# Antibody Fv mutations against Dictyoglomus CutA1

The target is the CutA1 divalent ion tolerance protein from Dictyoglomus: MILTVVTINSLENAEKIANVLLDEKLCACVNIIPEAKSIYIWQGEKKVEMEVIMLIKTEKSKFSELVKRIRELHPYKLPEIIGIPINYGLPEYLEWIKSSLQ

Starting Fv, with heavy (HC) and light (LC) chains each numbered sequentially: VH: QVQLPESGPRLVKPSETLSLTCSVSGEPVGKRRSSWTWIRQHPGKGLEWIGNIFPYDITHYSPSLKTRLTISIDTSKNQFYLRLNSATAADTAVYYCARENAVKGGNSYKSRSMTVWGQGTTVTVSS VL: DIVMTQSPLSLPVTPGEPASISCRSSQSLLDFDDYNYLDWYLQKPGQSPQLLIYLASNLASGVPDRFSGSGSGTYFTLKISRVEAEDVGVYYCMQNLYNTYTFGQGTKVEIK

Modelled complex:
């Protein structure tokens, strides 16, 4: 199981992408955090942006295709897409993720 | 099977909006894993990708046209559209619509290729 | 933007002989999954373009096996093992690595 974290520019774009990923069975669930402050250094300058975070739950076997689809759909040239292994979870919830992707 | 006739005015006056329709037959325009694109070809020149539209109205536009361009879809009419604002003579071209399909590499879908093309329609921007 | 540069721009051919067209990209088209995101299209005289090759080397449905694609990274080649009269037209490479696509300028193939 992998939790994929994606940062995106708007709630509207997050919802559109989430719907595509669910329709294609690339993930079981997407949680959307509508406001996040991103602070980073880009080309030597400190940047501050208001962004949206997507928490995408899927199986490890789907991750490569998930990343390709997100990058294809994402408005950014270099989107933040990070995978985190899920080592522990409520067993019934983890089974639901698995069955949702079949 | 899938057919993509383009239609719209053949003559557009400068500063007006260039509007084209692609009428899709043989499959639903809202079909999953399909996306729809516009390409143009200036007289005596090569192909130029304009932009595409994915399910849920996700669009990507060529940077050179982005500020003037809208691509939209109407699933009830099985059509998708091109609108290019503030037309100039430089927009004179043959306009194609095309279906993009996801292509496989190994066991997974990779990118989209333009697998079916319309016949093209000539649009002239002139006084 | 990824710039696609084709060579040659004009290619006179003799039927029965091999032909080769090259395409260069301004950045690598080889992605993290080890696939090259490059298509080849043919526009025959008076016709709409048609897909020949996808992912650098895969023949599209219905395309004769005298066509082949190769290359990786920033340099790609389309080959016709034995040119036929029906192969005349303008050949385009196109990159589709990210979410905006670009064509090369085209290579016009014509019979000598």
């Amino acid at each position: 199981m992998i939790l994929t974290v994606v940062t995106i520019n708007s709630l509207e774009n997050a919802e559109k992408i989430a719907n595509v990923l669910l329709d294609e069975k690339l993930c079981a669930c997407v949680n959307i955090i509508p406001e996040a402050k991103s602070i980073y250094i880009w080309q030597g300058e400190k940047k501050v942006e208001m962004e949206v975070i997507m928490l995408i739950k899927t199986e490890k076997s789907k991750f490569s295709e998930l990343v390709k689809r997100i990058r294809e759909l994402h408005p950014y040239k270099l989107p933040e897409i990070i995978g985190i292994p899920i080592n522990y979870g409520l067993p019934e919830y983890l089974e639901w993720i698995k069955s949702s992707l079949q | 099977q899938v057919q993509l006739p383009e239609s719209g005015p053949r003559l557009v006056k400068p500063s007006e909006t260039l509007s084209l329709t692609c009428s899709v037959s043989g499959e639903p325009v809202g079909k999953r894993r399909s996306s729809w694109t516009w390409i143009r070809q200036h007289p005596g020149k090569g192909l130029e990708w304009i932009g595409n539209i994915f399910p849920y109205d996700i669009t990507h536009y060529s940077p050179s046209l982005k500020t003037r361009l809208t691509i939209s879809i109407d699933t009830s009419k099985n059509q998708f559209y091109l609108r290019l604002n503030s037309a100039t003579a430089a927009d004179t071209a043959v306009y194609y619509c095309a279906r993009e399909n996801a292509v496989k590499g190994g066991n997974s879908y990779k990118s989209r290729s333009m697998t079916v093309w319309g016949q093209g329609t000539t649009v002239t921007v002139s006084s | 933007d990824i710039v696609m540069t084709q060579s040659p721009l004009s290619l006179p051919v003799t039927p029965g002989e091999p032909a080769s067209i090259s395409c260069r990209s301004s950045q690598s088209l080889l992605d993290f999954d080890d696939y090259n995101y490059l298509d080849w299209y043919l526009q025959k005289p008076g016709q709409s373009p048609q897909l020949l090759i996808y992912l650098a080397s895969n023949l599209a449905s219905g395309v004769p096996d005298r066509f082949s694609g190769s290359g990786s990274g920033t340099y790609f080649t389309l080959k016709i093992s034995r040119v036929e009269a029906e192969d005349v037209g303008v050949y385009y490479c196109m990159q589709n690595l990210y979410n905006t696509y670009t064509f090369g300028q085209g290579t016009k193939v014509e019979i000598k």

All structures and changes in binding described here are predictions, not measurements.

## HC Tyr109 to Lys, LC Phe32 to Lys

With HC Tyr109 to Lys and LC Phe32 to Lys, predicted recognition of the target is far poorer than in the starting sequence. Originally, HC Tyr109 (CDR-H3) rests against target Glu65, and LC Phe32 (CDR-L1) against target Val67 and Lys68. The variant cannot be placed reliably. Losing both rings, or bringing positive charge near target Lys68, may be responsible.

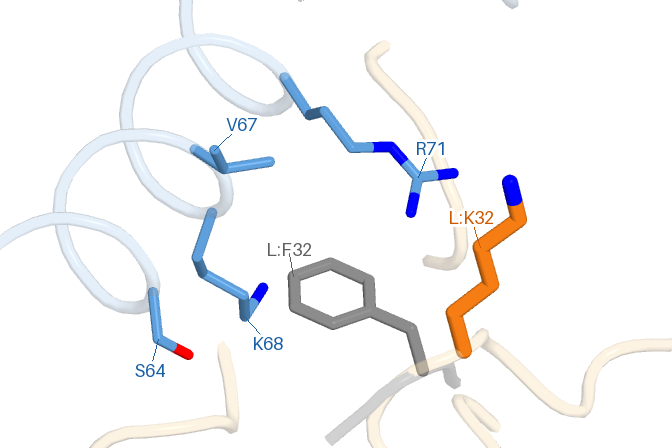
LC Phe32 to Lys beside target Val67 and Lys68, with the old side chain gray, the new one orange and target residues blue. The close-ups each come from a single predicted structure, whose polar contacts are dashed; the discussion ignores those that don't recur across predictions.

## HC Phe54 to His, LC Asp31 to Asn

HC Phe54 to His with LC Asp31 to Asn is a predicted improvement and becomes the parent sequence. In CDR-H2, HC His54 keeps the phenylalanine's packing on target Leu73 but not on Glu72. In CDR-L1, neutral LC Asn31 gives up salt bridges to target Lys68 and Arg71, and LC Asp33 also loses its bridge to Lys68. These losses leave the gain unexplained.

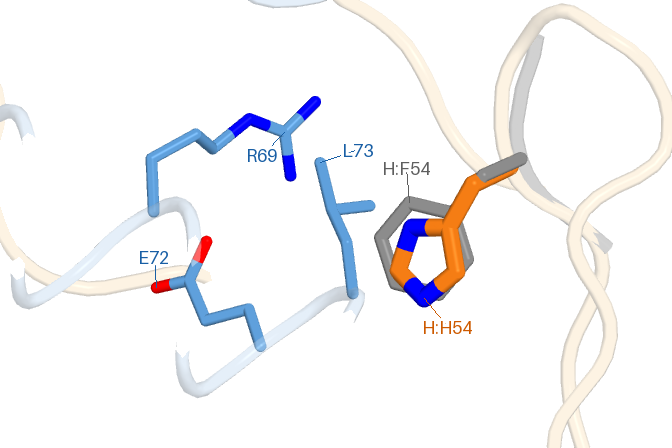
HC Phe54 to His with target Arg69, Glu72 and Leu73.

## HC Arg32 to Leu, HC Pro55 to Ile

On this prediction, HC Arg32 to Leu and HC Pro55 to Ile would leave binding about the same, so the parent sequence stays. HC Leu32 (CDR-H1) trades a salt bridge with target Asp23 for packing on Asp23 and Glu24. HC Ile55, like the proline, only grazes target Val20. The bridge appears dispensable, although the mutations could offset each other.

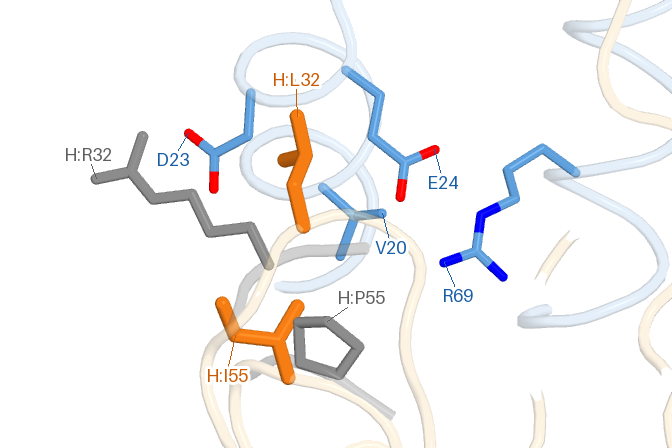
HC Arg32 to Leu and HC Pro55 to Ile with target Val20, Asp23, Glu24 and Arg69.

## HC Tyr56 to Ile, LC Thr100 to Asp

Against the parent sequence, HC Tyr56 to Ile with LC Thr100 to Asp sharply lowers predicted affinity. HC Tyr56 (CDR-H2) lies across target Lys16, Asn19, Val20 and Asp23 on one helix and hydrogen-bonds to Asp23. LC Thr100 (CDR-L3) merely brushes target Lys77. No dependable complex emerges, more plausibly because isoleucine lacks the tyrosine's broad ring and hydroxyl.

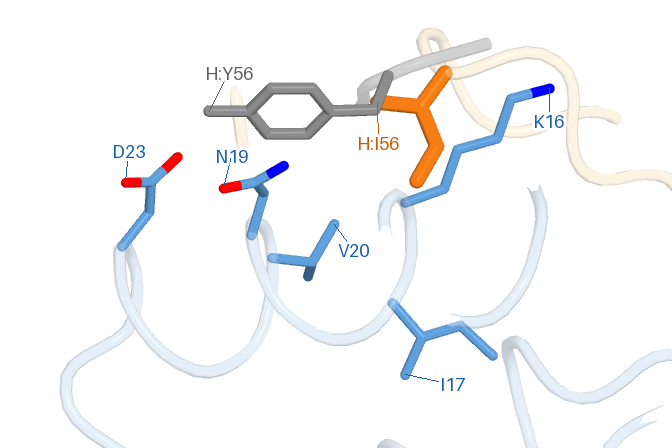
HC Tyr56 to Ile with target Lys16, Asn19, Val20 and Asp23.

## HC His54 to Phe, HC Lys110 to Asp

For predicted binding, HC His54 to Phe with HC Lys110 to Asp is detrimental. The restored phenylalanine packs on target Arg69 as well as Leu73. HC Lys110 (CDR-H3) skims target Ser64, Glu65, Lys68 and Glu72, and aspartate stays faintly in touch with the last two. Either losing the polar ring or adding negative charge near target Glu72 could explain the decline.

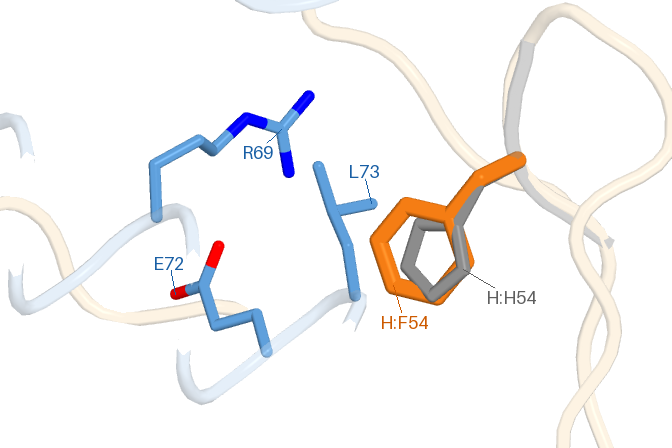
HC His54 to Phe with target Arg69, Glu72 and Leu73.

## HC His54 to Leu, HC Arg112 to Leu

Applied to the parent sequence, HC His54 to Leu and HC Arg112 to Leu yield a looser predicted binder. HC Leu54 still meets target Leu73. HC Leu112 (CDR-H3) still meets target Glu72 and removes a positive charge close to target Arg69. Since packing survives, the polar groups of the replaced residues may matter more than their contacts suggest.

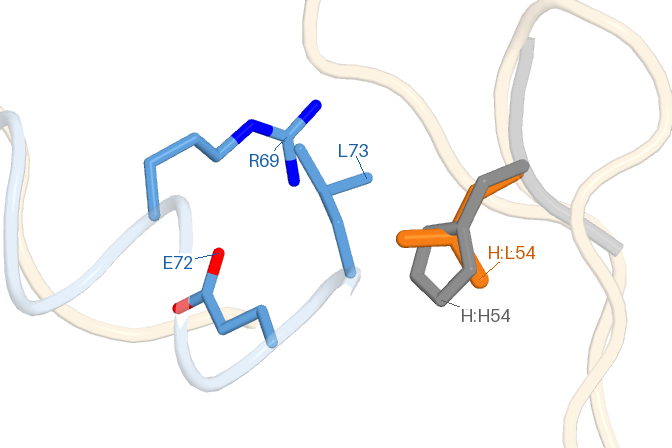
HC His54 to Leu with target Arg69, Glu72 and Leu73.

## HC Arg112 to Ser, LC Tyr98 to Ala

In the variant combining HC Arg112 to Ser and LC Tyr98 to Ala, modelled recognition is much poorer than in the parent sequence. The large original side chains cover adjacent helix residues, HC Arg112 on target Glu72 and LC Tyr98 (CDR-L3) on target Arg71. Shortening both probably strips away that cover, and no credible binding mode is found.

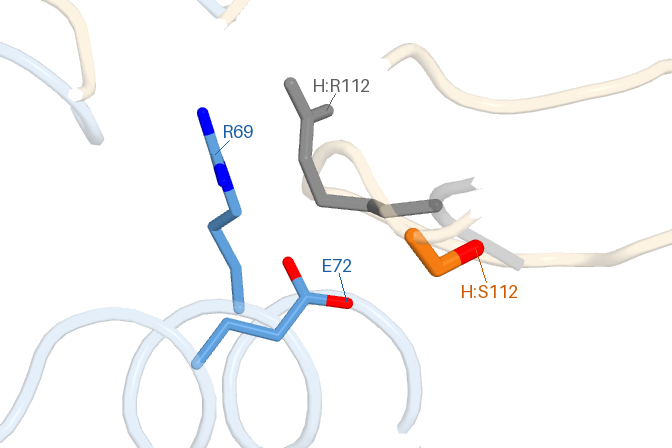
HC Arg112 to Ser, overlaid on the parent sequence's pose, with target Arg69 and Glu72.

## HC Tyr56 to Val, HC Arg112 to Met

HC Tyr56 to Val with HC Arg112 to Met is a large predicted regression from the parent sequence. The variant's placement is too uncertain to show new contacts. Valine cannot reproduce the tyrosine's hydrogen bond to target Asp23 and likely covers less helix. Methionine keeps much of arginine's length but offers no charge to complement target Glu72.

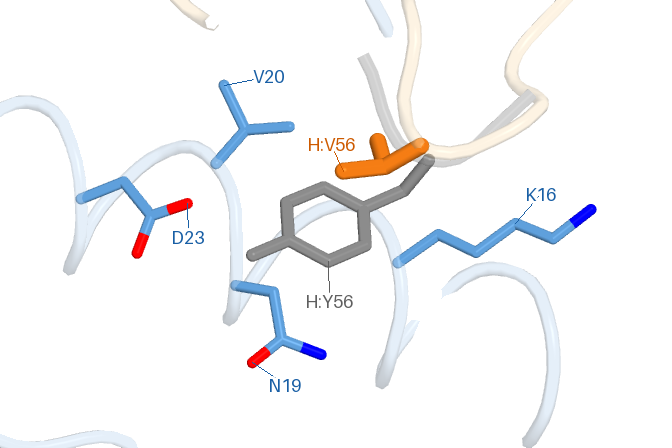
HC Tyr56 to Val, overlaid on the parent sequence's pose, with target Lys16, Asn19, Val20 and Asp23.

## HC Tyr56 to Leu, HC Tyr109 to Asp

HC Tyr56 to Leu and HC Tyr109 to Asp would, as computed, make binding far weaker. HC Leu56 retains target Asn19 and Val20 but loses Lys16 and Asp23, including the hydrogen bond. HC Asp109 presses a negative charge against target Glu65, which the tyrosine only brushes in the parent sequence. Reduced coverage and repulsion may both contribute.

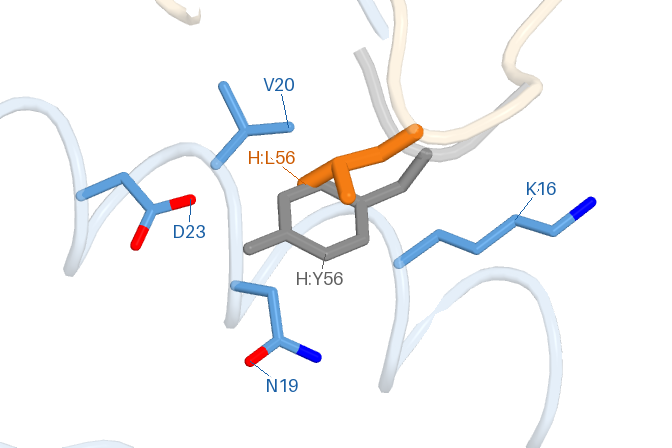
HC Tyr56 to Leu with target Lys16, Asn19, Val20 and Asp23.

## HC His60 to Asn, LC Asp33 to Ser

With the parent sequence as baseline, HC His60 to Asn and LC Asp33 to Ser lower expected affinity. HC His60 (CDR-H2) hydrogen-bonds to the backbone of target Glu72 and Leu73 at the helix end, whereas asparagine reaches only Glu72. LC Ser33, like the aspartate, hardly meets target Ser64. The missing bond may matter, despite new backbone bonds from CDR-L3.

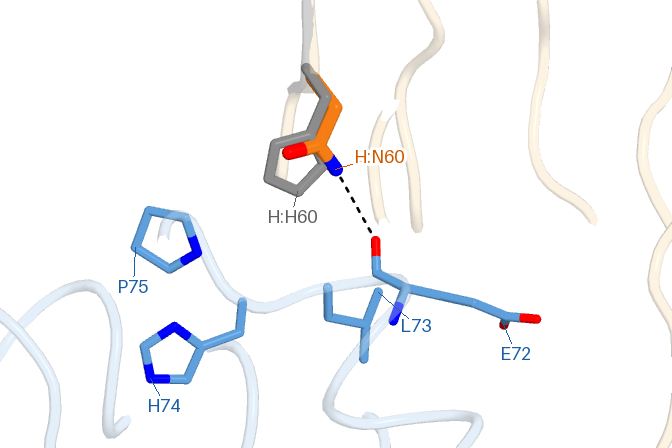
HC His60 to Asn with target Glu72, Leu73, His74 and Pro75.

## HC His60 to Trp, LC Asp33 to Asn

As far as modelled binding goes, HC His60 to Trp with LC Asp33 to Asn is detrimental. HC Trp60 spreads over target Leu73, His74 and Pro75, and LC Asn33 gains a hydrogen bond to target Ser64. As in the previous step, however, the bond to the target Leu73 backbone and the charge of LC Asp33 both disappear. Added contact seemingly does not compensate.

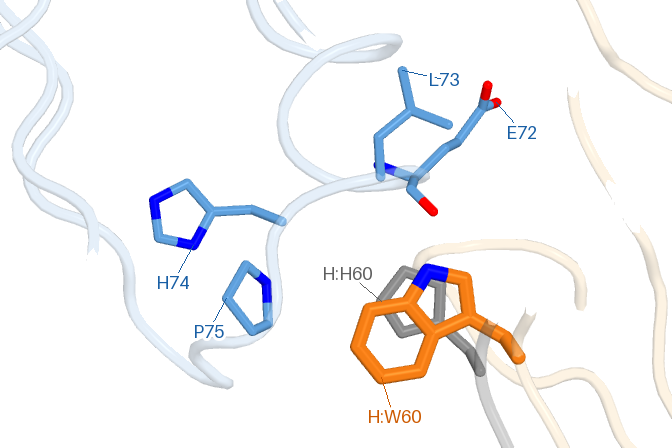
HC His60 to Trp with target Glu72, Leu73, His74 and Pro75.

## HC Tyr56 to Leu, LC Asn31 to Tyr

HC Tyr56 to Leu and LC Asn31 to Tyr together yield a much looser predicted binder. LC Tyr31 replaces slight contacts with packing on target Lys68 and hydrogen bonds to the backbone of Ser64 and Lys68. HC Leu56 again holds only target Asn19 and Val20. Large losses with different accompanying mutations point to HC Tyr56 as the common cause.

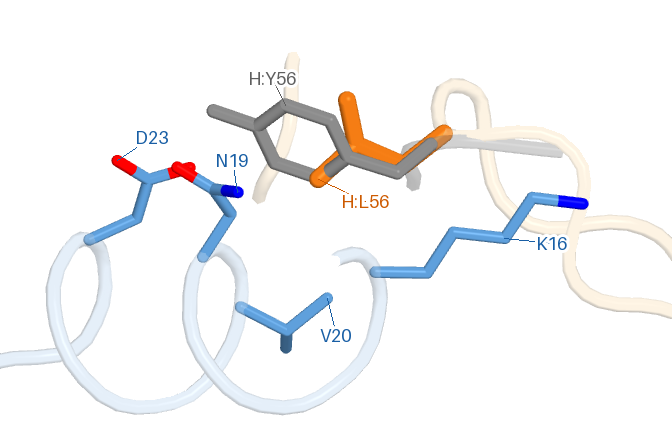
HC Tyr56 to Leu with target Lys16, Asn19, Val20 and Asp23.

## LC Tyr37 to Phe, LC Leu97 to Tyr

With LC Tyr37 to Phe and LC Leu97 to Tyr, predicted recognition improves, and this variant becomes the parent sequence. LC Phe37 (CDR-L1) preserves packing on target Lys68 without a hydroxyl. Where leucine only grazes that lysine, LC Tyr97 (CDR-L3) takes over packing on target Arg71 from LC Tyr98 and bonds to Arg71 through its own backbone.

Aromatic rings suit arginine's flat, charged end, which may explain the gain. New hydrogen bonds from HC His54 to target Arg69 and HC Lys110 to target Ser64 could also help.

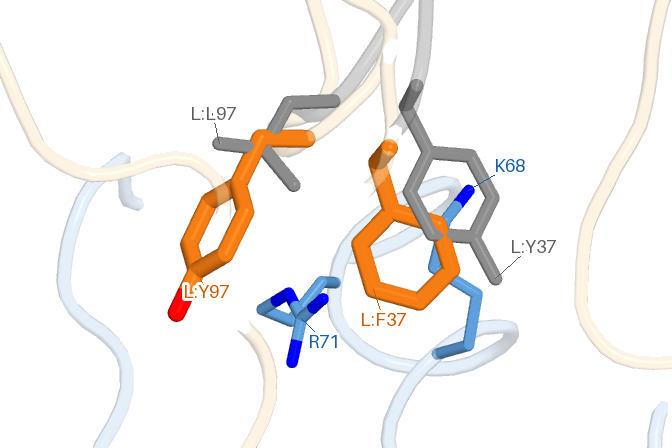
LC Leu97 to Tyr and LC Tyr37 to Phe with target Lys68 and Arg71.

## HC Pro55 to Arg, HC Arg112 to His

HC Pro55 to Arg with HC Arg112 to His is a predicted regression from the new parent sequence. HC Arg55 turns a marginal position into a salt bridge with target Asp23, and HC His112 keeps arginine's packing on target Arg69 and Glu72. The hydrogen bonds from HC His54 and HC Lys110 vanish, however, which may outweigh the bridge.

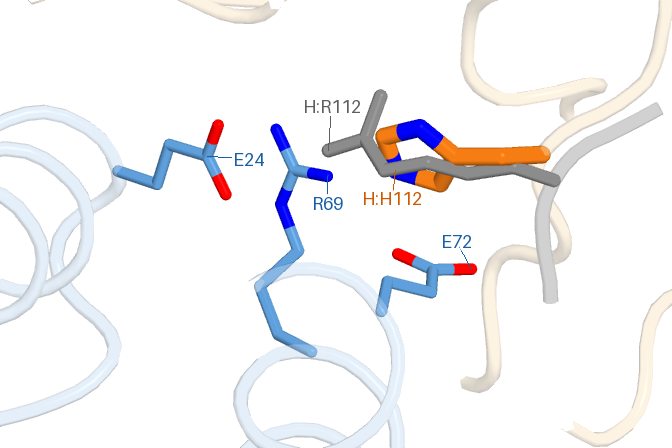
HC Arg112 to His with target Glu24, Arg69 and Glu72.

## HC Arg33 to Gly, LC Asn99 to Lys

By prediction, HC Arg33 to Gly and LC Asn99 to Lys would make binding far weaker. HC Arg33 (CDR-H1) packs on target Glu24 and bonds to its backbone, a grip glycine almost entirely loses. LC Lys99 (CDR-L3) keeps the asparagine's contacts with target Glu72 and His74 and adds Pro75 and Tyr76. Losing the arginine is a plausible cause, although contacts from HC Ile58 and HC His60 also recede.

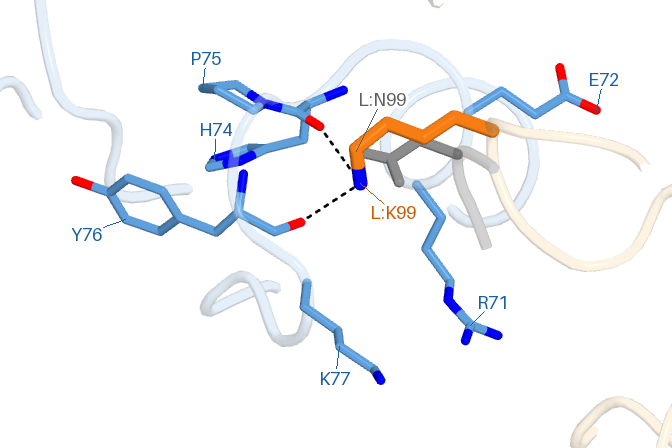
LC Asn99 to Lys with target Glu72, His74, Pro75 and Tyr76.

## HC Ile58 to Tyr, LC Tyr97 to Phe

Relative to the parent sequence, HC Ile58 to Tyr with LC Tyr97 to Phe greatly reduces computed affinity. HC Ile58 (CDR-H2) fits against Lys16, Ile17 and Leu73, spanning two target helices, while LC Tyr97 engages target Arg71. The variant has no trustworthy placement. Crowding by HC Tyr58 seems the likelier cause, since LC Phe97 retains the ring and backbone.

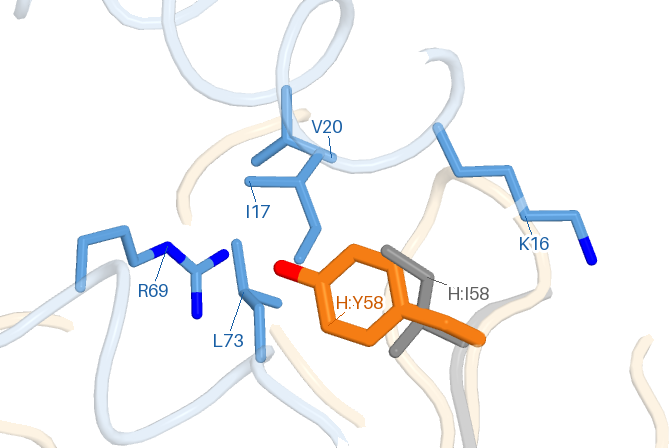
HC Ile58 to Tyr, overlaid on the parent sequence's pose, with target Lys16, Ile17, Val20, Arg69 and Leu73.

## Final design and target preferences

The best design carries HC Phe54 to His, LC Asp31 to Asn, LC Tyr37 to Phe and LC Leu97 to Tyr. It is predicted to bind better than the start, with moderate confidence in its interface.

Final sequence: VH: QVQLPESGPRLVKPSETLSLTCSVSGEPVGKRRSSWTWIRQHPGKGLEWIGNIHPYDITHYSPSLKTRLTISIDTSKNQFYLRLNSATAADTAVYYCARENAVKGGNSYKSRSMTVWGQGTTVTVSS VL: DIVMTQSPLSLPVTPGEPASISCRSSQSLLNFDDYNFLDWYLQKPGQSPQLLIYLASNLASGVPDRFSGSGSGTYFTLKISRVEAEDVGVYYCMQNYYNTYTFGQGTKVEIK

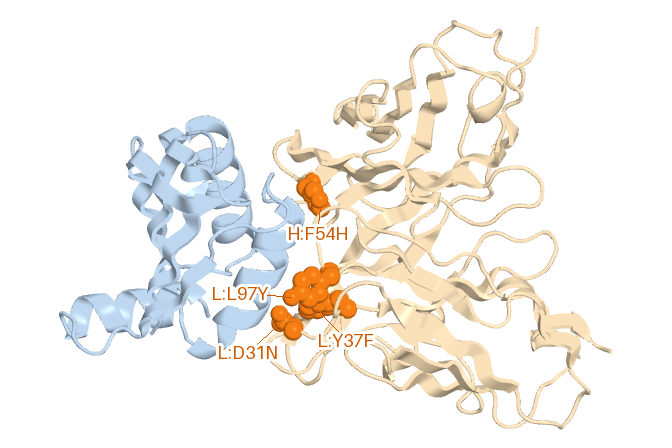
The final complex, with the target pale blue, the binder pale orange and side chains differing from the start as orange spheres.

Because mutations come in pairs, individual preferences remain inferences. The predictions most consistently favor tyrosine at HC 56, covering the target helix from Lys16 to Asp23 and hydrogen-bonding to Asp23. Nearby, they favor compact, hydrophobic HC Ile58 against target Ile17 and Leu73, and HC Arg33 on target Glu24.

Along the helix ending at target Leu73, they favor histidines at HC 54 and HC 60 for combined packing and hydrogen bonding, and arginine at HC 112 against target Glu72. On the light chain, the preferred set is aromatic LC Phe32, Phe37 and Tyr97 over target Val67, Lys68 and Arg71 respectively, with neutral, polar LC Asn31 beside Arg71.

The predictions disfavor aliphatic replacements for HC Tyr56, extra bulk at HC 58, charged residues at HC 109, and shortening HC Arg33 or HC Arg112. An added salt bridge or broader packing does not by itself ensure better predicted binding, particularly when existing hydrogen bonds are lost.